Editing a minibinder against a Dabb family protein

The target is a Dabb family protein from Rhodoferax sp.

Target sequence: MIHHCVFIHFRPEITAATQQGLWDELRALVDEIPGLREVRAGANARFEDLDHGFADGFIAVFDDRAALAAYQAHPAHQATGAKLVQAALGGVQGLMVFDLDLP

Starting minibinder: SKKEVFALAKRIFKTAEKSVGAAANELKKQGNPKLGKDIAEFMLQSVMRTLAAYAAENGLTVTVEDLAN

A model of the two together, with the target as the first chain:
Amino acid sequence: MIHHCVFIHFRPEITAATQQGLWDELRALVDEIPGLREVRAGANARFEDLDHGFADGFIAVFDDRAALAAYQAHPAHQATGAKLVQAALGGVQGLMVFDLDLP
Amino acid sequence: SKKEVFALAKRIFKTAEKSVGAAANELKKQGNPKLGKDIAEFMLQSVMRTLAAYAAENGLTVTVEDLAN
């Protein structure tokens, strides 16, 4: 099972409403992509305040590598992904991505 | 089977080529063609890494050339 974890350092002018729209687009993909189990998104709760500016993000859970590849290739994900890179401080430099391959 | 693994990997790669092109074109329309090209290259590389890992888990080694044909 793949946990695709993406943490974002948004540009300071990006509003909470814009962020929520991006999360809604990602959540909608659960119904469109076989093997995408769930998408959970939100802001860092800051219990330890150690995010280094990557204060918002999402976790998408996939059955396997083929499901992750299908998600990466999906046109709706590509459209939303481009918006995320554009909204991130420094483009891809404002994204931190972990792919955890867990039992 | 290895044939099924290759067929799926090829289908996903072909889908990625098409969808990445569309996303890059949208950024070009917004006046940011360099960012569009850079994102397209990054996104295709990511898909290829995932497909290579999928294939390798099933005993198959694939290259971009294998999947692009």
């Amino acid at each position: 099972m793949i946990h695709h974890c993406v943490f974002i350092h948004f540009r300071p002018e990006i509003t909470a409403a814009t962020q929520q729209g991006l999360w809604d687009e990602l959540r909608a993909l659960v119904d469109e992509i076989p093997g995408l189990r769930e998408v959970r998104a939100g802001a860092n709760a800051r219990f330890e305040d150690l995010d280094h500016g990557f204060a918002d993000g999402f976790i998408a859970v996939f059955d396997d590598r083929a499901a992750l590849a299908a998600y990466q290739a999906h046109p709706a994900h590509q459209a939303t992904g481009a918006k995320l890179v554009q909204a991130a401080l420094g483009g891809v430099q404002g994204l931190m991505v972990f792919d955890l391959d867990l039992p | 089977s290895k044939k099924e693994v290759f067929a799926l990997a090829k289908r996903i790669f072909k889908t990625a080529e098409k969808s990445v092109g569309a996303a890059a074109n949208e950024l070009k329309k917004q006046g940011n063609p360099k960012l569009g090209k850079d994102i397209a290259e990054f996104m295709l590389q990511s898909v290829m890494r995932t497909l290579a890992a999928y294939a390798a888990e099933n005993g198959l080694t694939v290259t971009v050339e294998d999947l692009a044909n």

All structures and outcomes described here are computed predictions, and none has been measured in an experiment.

The first mutant carries E57Y, and the predicted effect on binding is strongly detrimental compared with the parent, meaning the best design so far, here the starting one. In the binder's second helix, E57 rests against target R65 and forms a salt bridge with it. Tyrosine still lies against the arginine but has no negative charge to offer. This suggests that the charge pairing matters more than contact alone, and E57 stays.

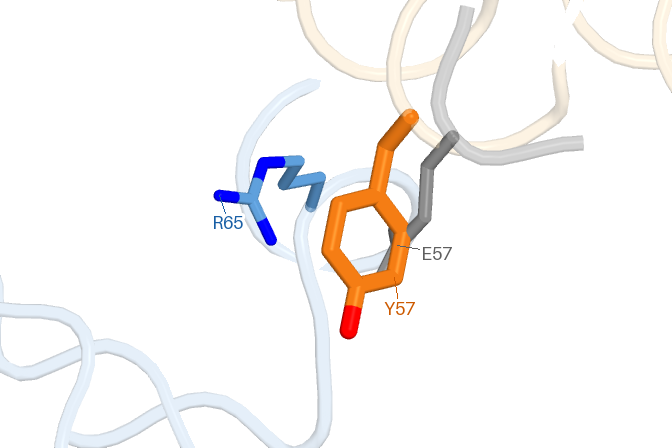
E57Y beside target R65, with the old side chain in gray, the new one in orange and the target in blue. The close-ups each come from a single predicted structure, whose polar contacts are dashed; some don't hold up in repeat predictions, and the text doesn't count them.

Put simply, the next mutant, L27F+I39V+E57R, is predicted to stick less tightly than the parent. Binder position 27 shifts its contact from target Q86 to A82, while the smaller valine at 39 still meets target A82 and V85. R57 replaces the salt bridge with a positive charge close to target R65. That is a plausible cause of the loss, although the edits cannot be judged separately. None is kept.

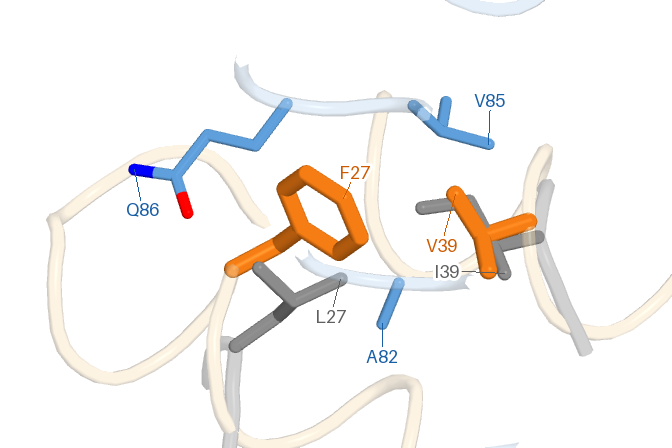
I39V and L27F with target A82, V85 and Q86.

For L27I+L35K+A53P, predicted affinity falls far below the parent's. The mutant cannot be placed reliably on the target, so only the old contacts can guide us. Binder L27 and L35 both lean on target Q86, and binder A53 just grazes target R65. Proline lacks the backbone hydrogen that a helix uses and may distort the second helix, while lysine puts a charge where a nonpolar side chain sat. The parent is retained.

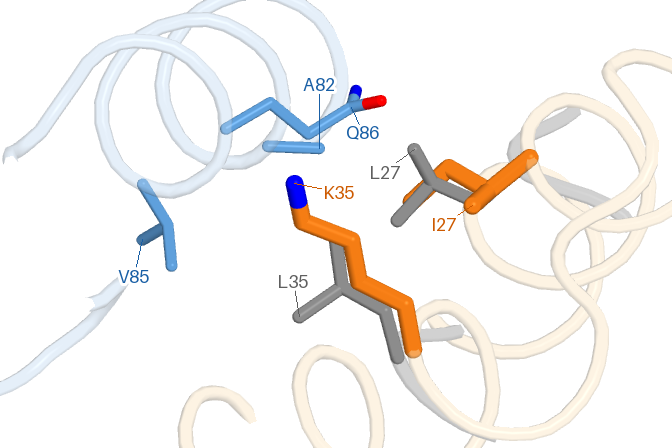
L27I and L35K with target A82, V85 and Q86.

With I12L, modelled binding drops. In the binder's first helix, I12 sits against target A69 and A70. Leucine keeps these contacts and also reaches target A73, but the hydrogen bond from binder S19 to the backbone of that alanine disappears. The differently branched side chain may nudge the helix out of position. An added contact can thus come with a cost elsewhere, and I12 stays.

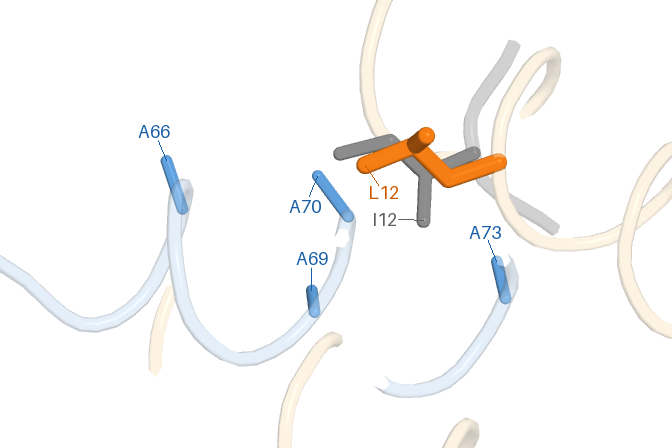
I12L with target A66, A69, A70 and A73.

E57L is expected to leave the binder far less able to bind the target. No dependable bound structure emerges, but leucine cannot form the parent's salt bridge with target R65. Both an aromatic and an aliphatic replacement have now fared badly as single edits, which strengthens the inference that this position needs its negative charge. The edit is discarded.

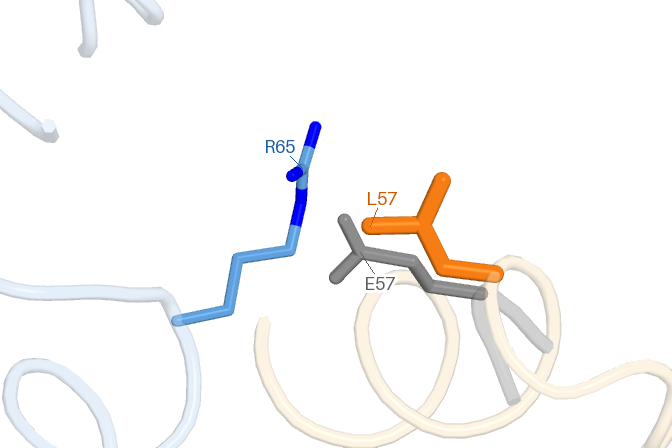
E57L with target R65.

The computed effect of S19N+V20M+A53L on binding is strongly detrimental. Like the serine before it, binder N19 hydrogen-bonds to the backbone of target A73 and lies against target P75 and Q78. Binder M20 meets target Q78 as valine does, and position 53 remains at the fringe of target R65. These nearly unchanged contacts do not explain the loss. The parent stands.

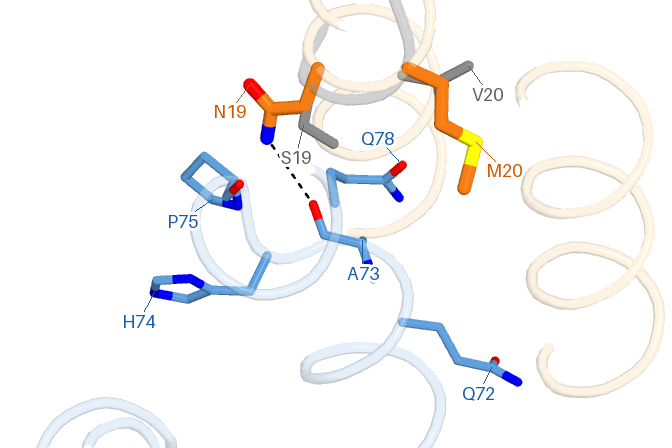
S19N and V20M with target Q72, A73, H74, P75 and Q78.

In plain terms, L8M+V20S+S46N makes the binder stick more tightly in the prediction. Binder positions 8 and 46 only brush target A66 and Q72, respectively, both before and after. The visible change is at binder position 20, where valine's packing against target Q78 gives way to a hydrogen bond from the binder's backbone. A smaller side chain may let the glutamine's amide approach, but no edit is isolated here. This mutant becomes the parent.

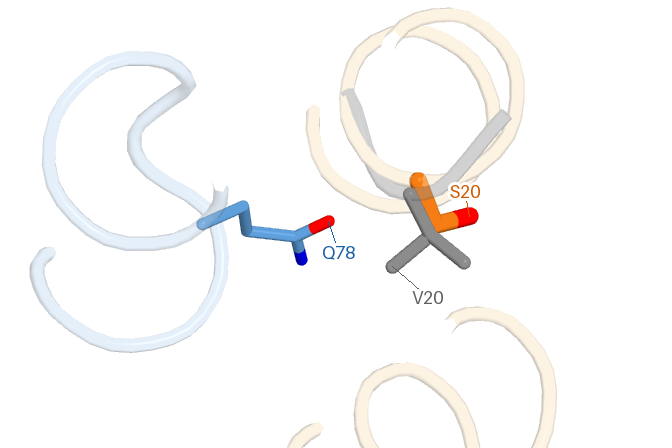
V20S with target Q78.

For A16Q+L35A+A53M, computed affinity falls steeply relative to the new parent, and the bound arrangement is too uncertain to read. Binder A16 faces target A73, and such an alanine pairing probably leaves little room for glutamine. L35A removes most of a side chain that leans on target Q86, while A53M adds bulk near target R65. Any of these could contribute, and all are dropped.

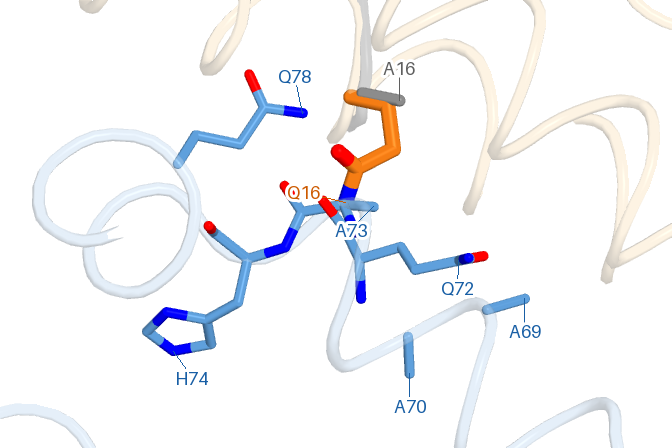
A16Q, laid onto the parent's pose, with target A69, A70, Q72, A73, H74 and Q78.

With I39Y, binding rises, according to the model. In the parent, I39 contacts target A82 and V85. Tyrosine keeps those contacts, extends over target G81 and Q78, and hydrogen-bonds to both the side chain and the backbone of that glutamine. Glycine and alanine leave a low patch on the target helix, which seems well suited to a flat ring with a polar tip.

The surroundings adjust too. Binder A23 now meets target Q78, binder L27 reaches target A82, and binder Q30 hydrogen-bonds to target Q86. In exchange, the binder loses the S20 backbone bond to target Q78, the M43 contact with target G81 and the V47 contact with target A73. Since the edit stands alone, the net gain belongs to it, and Y39 is carried forward.

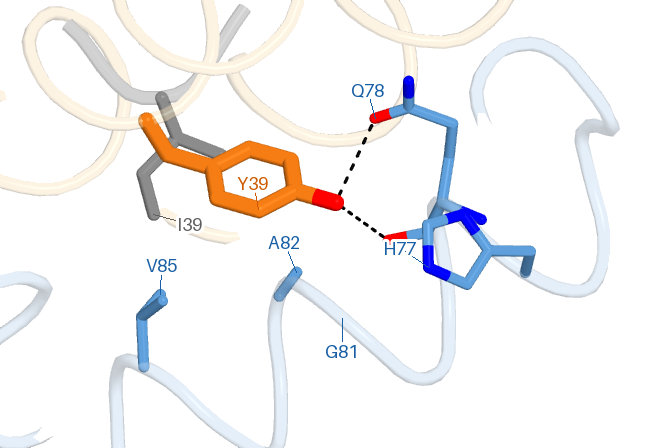
I39Y with target H77, Q78, G81, A82 and V85.

F42I is predicted to leave the binder about as able to bind as the parent. Phenylalanine and isoleucine both rest on target V92, so this nonpolar contact apparently does not require an aromatic ring. With no gain from the edit, the parent keeps F42.

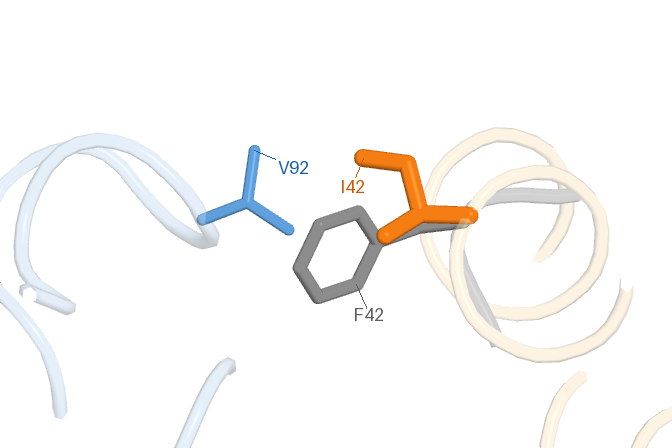
F42I with target V92.

The modelled effect of N32T+L35M+L51V is a large loss of binding. Position 32, in the binder's loop, only skims target Q86 with either side chain, and M35 preserves leucine's contacts with target V85 and Q86. The shorter V51, however, nearly loses touch with target A69. Elsewhere, binder Y39 stops packing against target Q78, while binder V47 gains a contact with target A73. The second helix may be settling differently, though the responsible edit is unknown. The mutant is set aside.

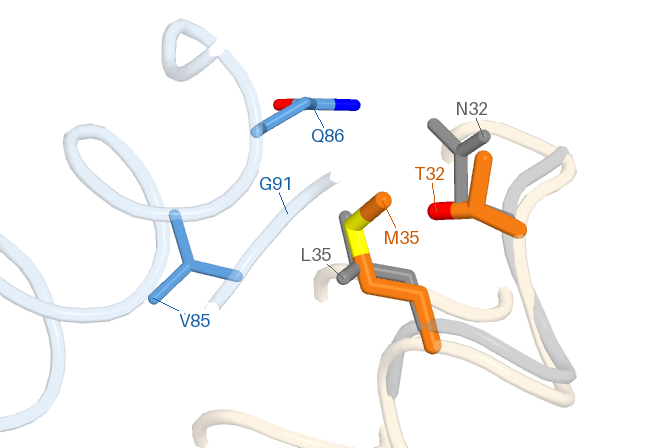
L35M and N32T with target V85, Q86 and G91.

Put simply, Q30P+L35I+Y39H is expected to make the binder stick far less tightly. There is no trustworthy complex to inspect, but each edit alters an existing contact. Proline removes the binder amide that bonds to target Q86 and may strain the first helix. Isoleucine changes the shape presented to target V85 and Q86. Histidine is shorter than tyrosine and may not reproduce its bonds to target Q78. The parent is unchanged.

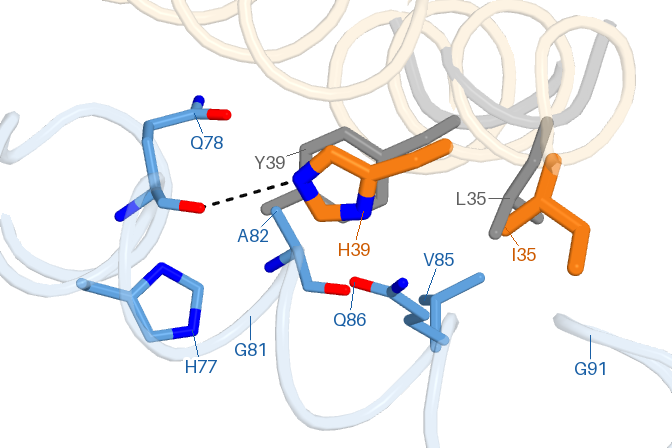
Y39H and L35I with target Q78, G81, A82, V85, Q86 and G91.

For L27P, predicted affinity falls sharply against the parent, and the model finds no convincing way to seat the mutant. Binder L27 lies against target A82 and Q86. Proline both removes that reach and interrupts the backbone hydrogen bonding of the first helix, so the loss could reflect poorer packing, a disturbed fold or both. L27 stays.

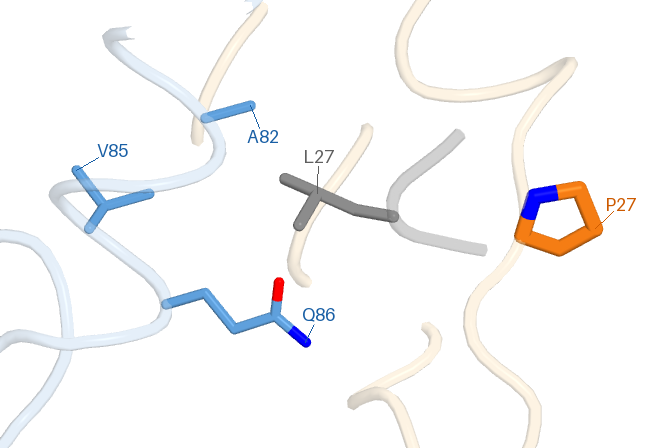
L27P, laid onto the parent's pose, with target A82, V85 and Q86.

With S20V+M43E+N46S, modelled binding rises. The edits at 20 and 46 restore the starting residues. Binder S20 has only marginal contact with target Q78 in this parent, and valine brings back the packing, while position 46 still just grazes target Q72. At binder position 43, methionine's packing against target Q78 becomes a hydrogen bond from glutamate, a good acceptor for a glutamine amide. Either change around that glutamine could explain the gain. Because valine leaves in one improved mutant and returns in another, its value may depend on its neighbours. This mutant becomes the parent.

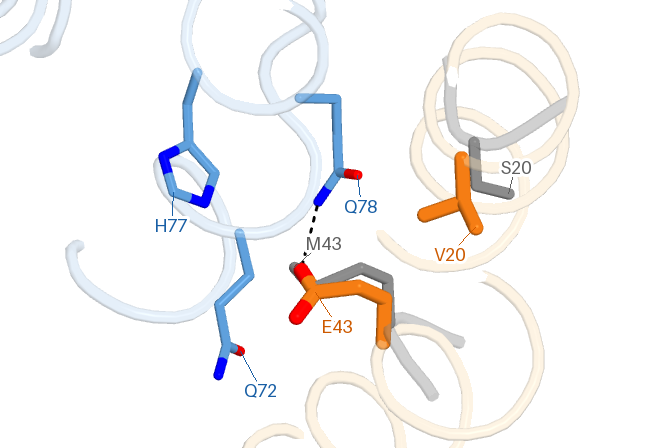
M43E and S20V with target Q72, H77 and Q78.

A16V+Q30N+L35V is predicted to leave the binder much less able to bind. Binder V16 still meets target A73, but binder S19 loses its bond to that residue's backbone and its contact with target P75, and binder V20 parts from target Q78. The extra bulk at 16 may prop the first helix away. The other edits shorten side chains: N30 misses glutamine's hydrogen bond to target Q86, and V35 keeps target V85 but gives up Q86 and G91. A new hydrogen bond from binder S46 to target Q72 and closer contact between binder A53 and target R65 evidently do not compensate. The edits are dropped.

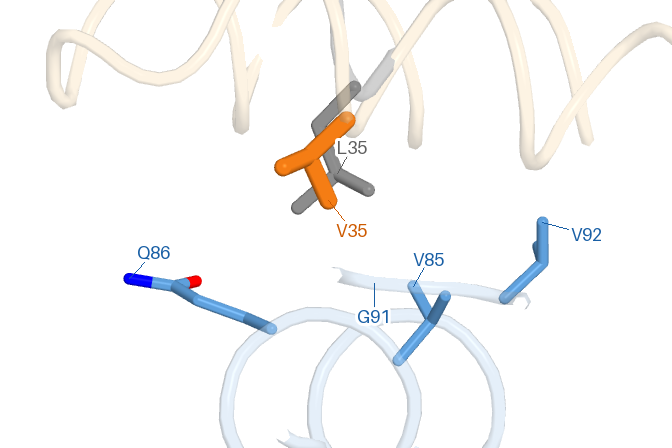
L35V with target V85, Q86, G91 and V92.

The predicted effect of N32Q+E43N+E57R on binding is detrimental. In this parent, N32 hydrogen-bonds to target Q86 and E43 to target Q78, and both replacements preserve those bonds. Binder R57 again puts a positive charge beside target R65, although this time it also forms a salt bridge with target D101. Losing the original charge pair is a likely cause, consistent with the other edits at 57, but the accompanying edits may contribute. The parent is retained.

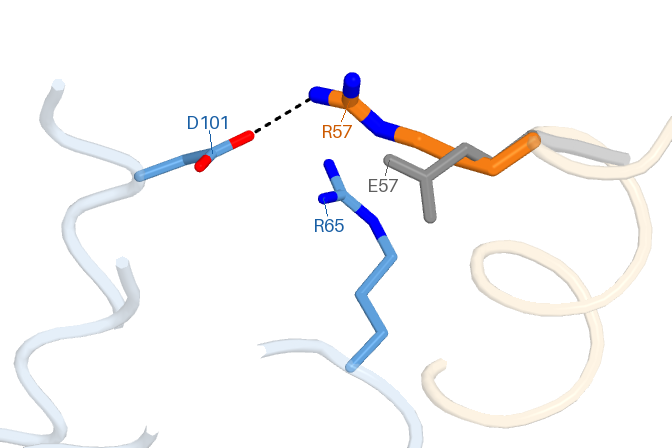
E57R with target R65 and D101.

The best design overall is the parent produced by S20V+M43E+N46S. Once the reversions cancel, it differs from the start by L8M+I39Y+M43E. It is predicted to bind far better than the starting design, and its interface is modelled with confidence.

Final design: SKKEVFAMAKRIFKTAEKSVGAAANELKKQGNPKLGKDYAEFELQSVMRTLAAYAAENGLTVTVEDLAN

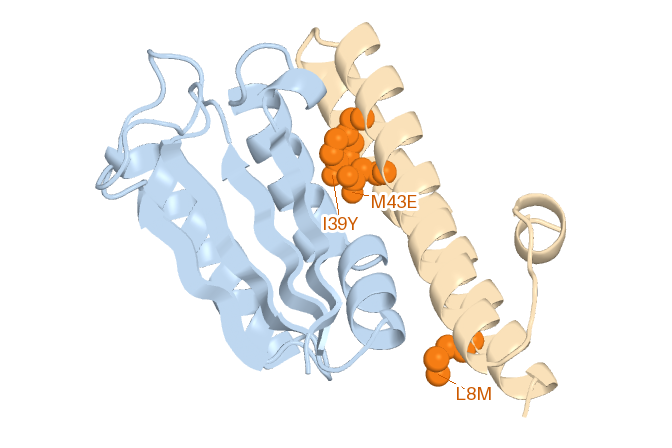
The whole final complex, with the target in pale blue, the binder in pale orange and the side chains that differ from the start as orange spheres.

Against this target, the predictions favor a binder that surrounds target Q78 with both packing and hydrogen bonds. The best-supported gain is tyrosine at binder position 39, which bonds to that glutamine while covering target G81, A82 and V85. Glutamate at 43, valine at 20 and alanine at 23 complete this part of the binder, although their separate contributions are unknown, as is that of the peripheral M8. The predictions also favor glutamate at binder position 57, opposite target R65, since every mutant that replaces it fares worse.

Along the target's alanine-rich stretch from A66 to A73, the favored binder fits closely, using I12, T15, a small A16, L51 and Y54, with S19 bonding to the target backbone and T50 to target Q72. Around target V85 and Q86, it keeps leucines at 27 and 35 and hydrogen-bonding amides at 30 and 32. Every mutant that changes binder L35 fares far worse, though always with other edits present. Binder position 42 is more forgiving and accepts either phenylalanine or isoleucine.

The predictions argue against prolines in the binder's helices, leucine at 12, and removing or reversing the charge at 57. More tentatively, because the evidence comes from combined edits, they also disfavor added bulk at 16 or 53 and shorter side chains at 30, 35 or 51.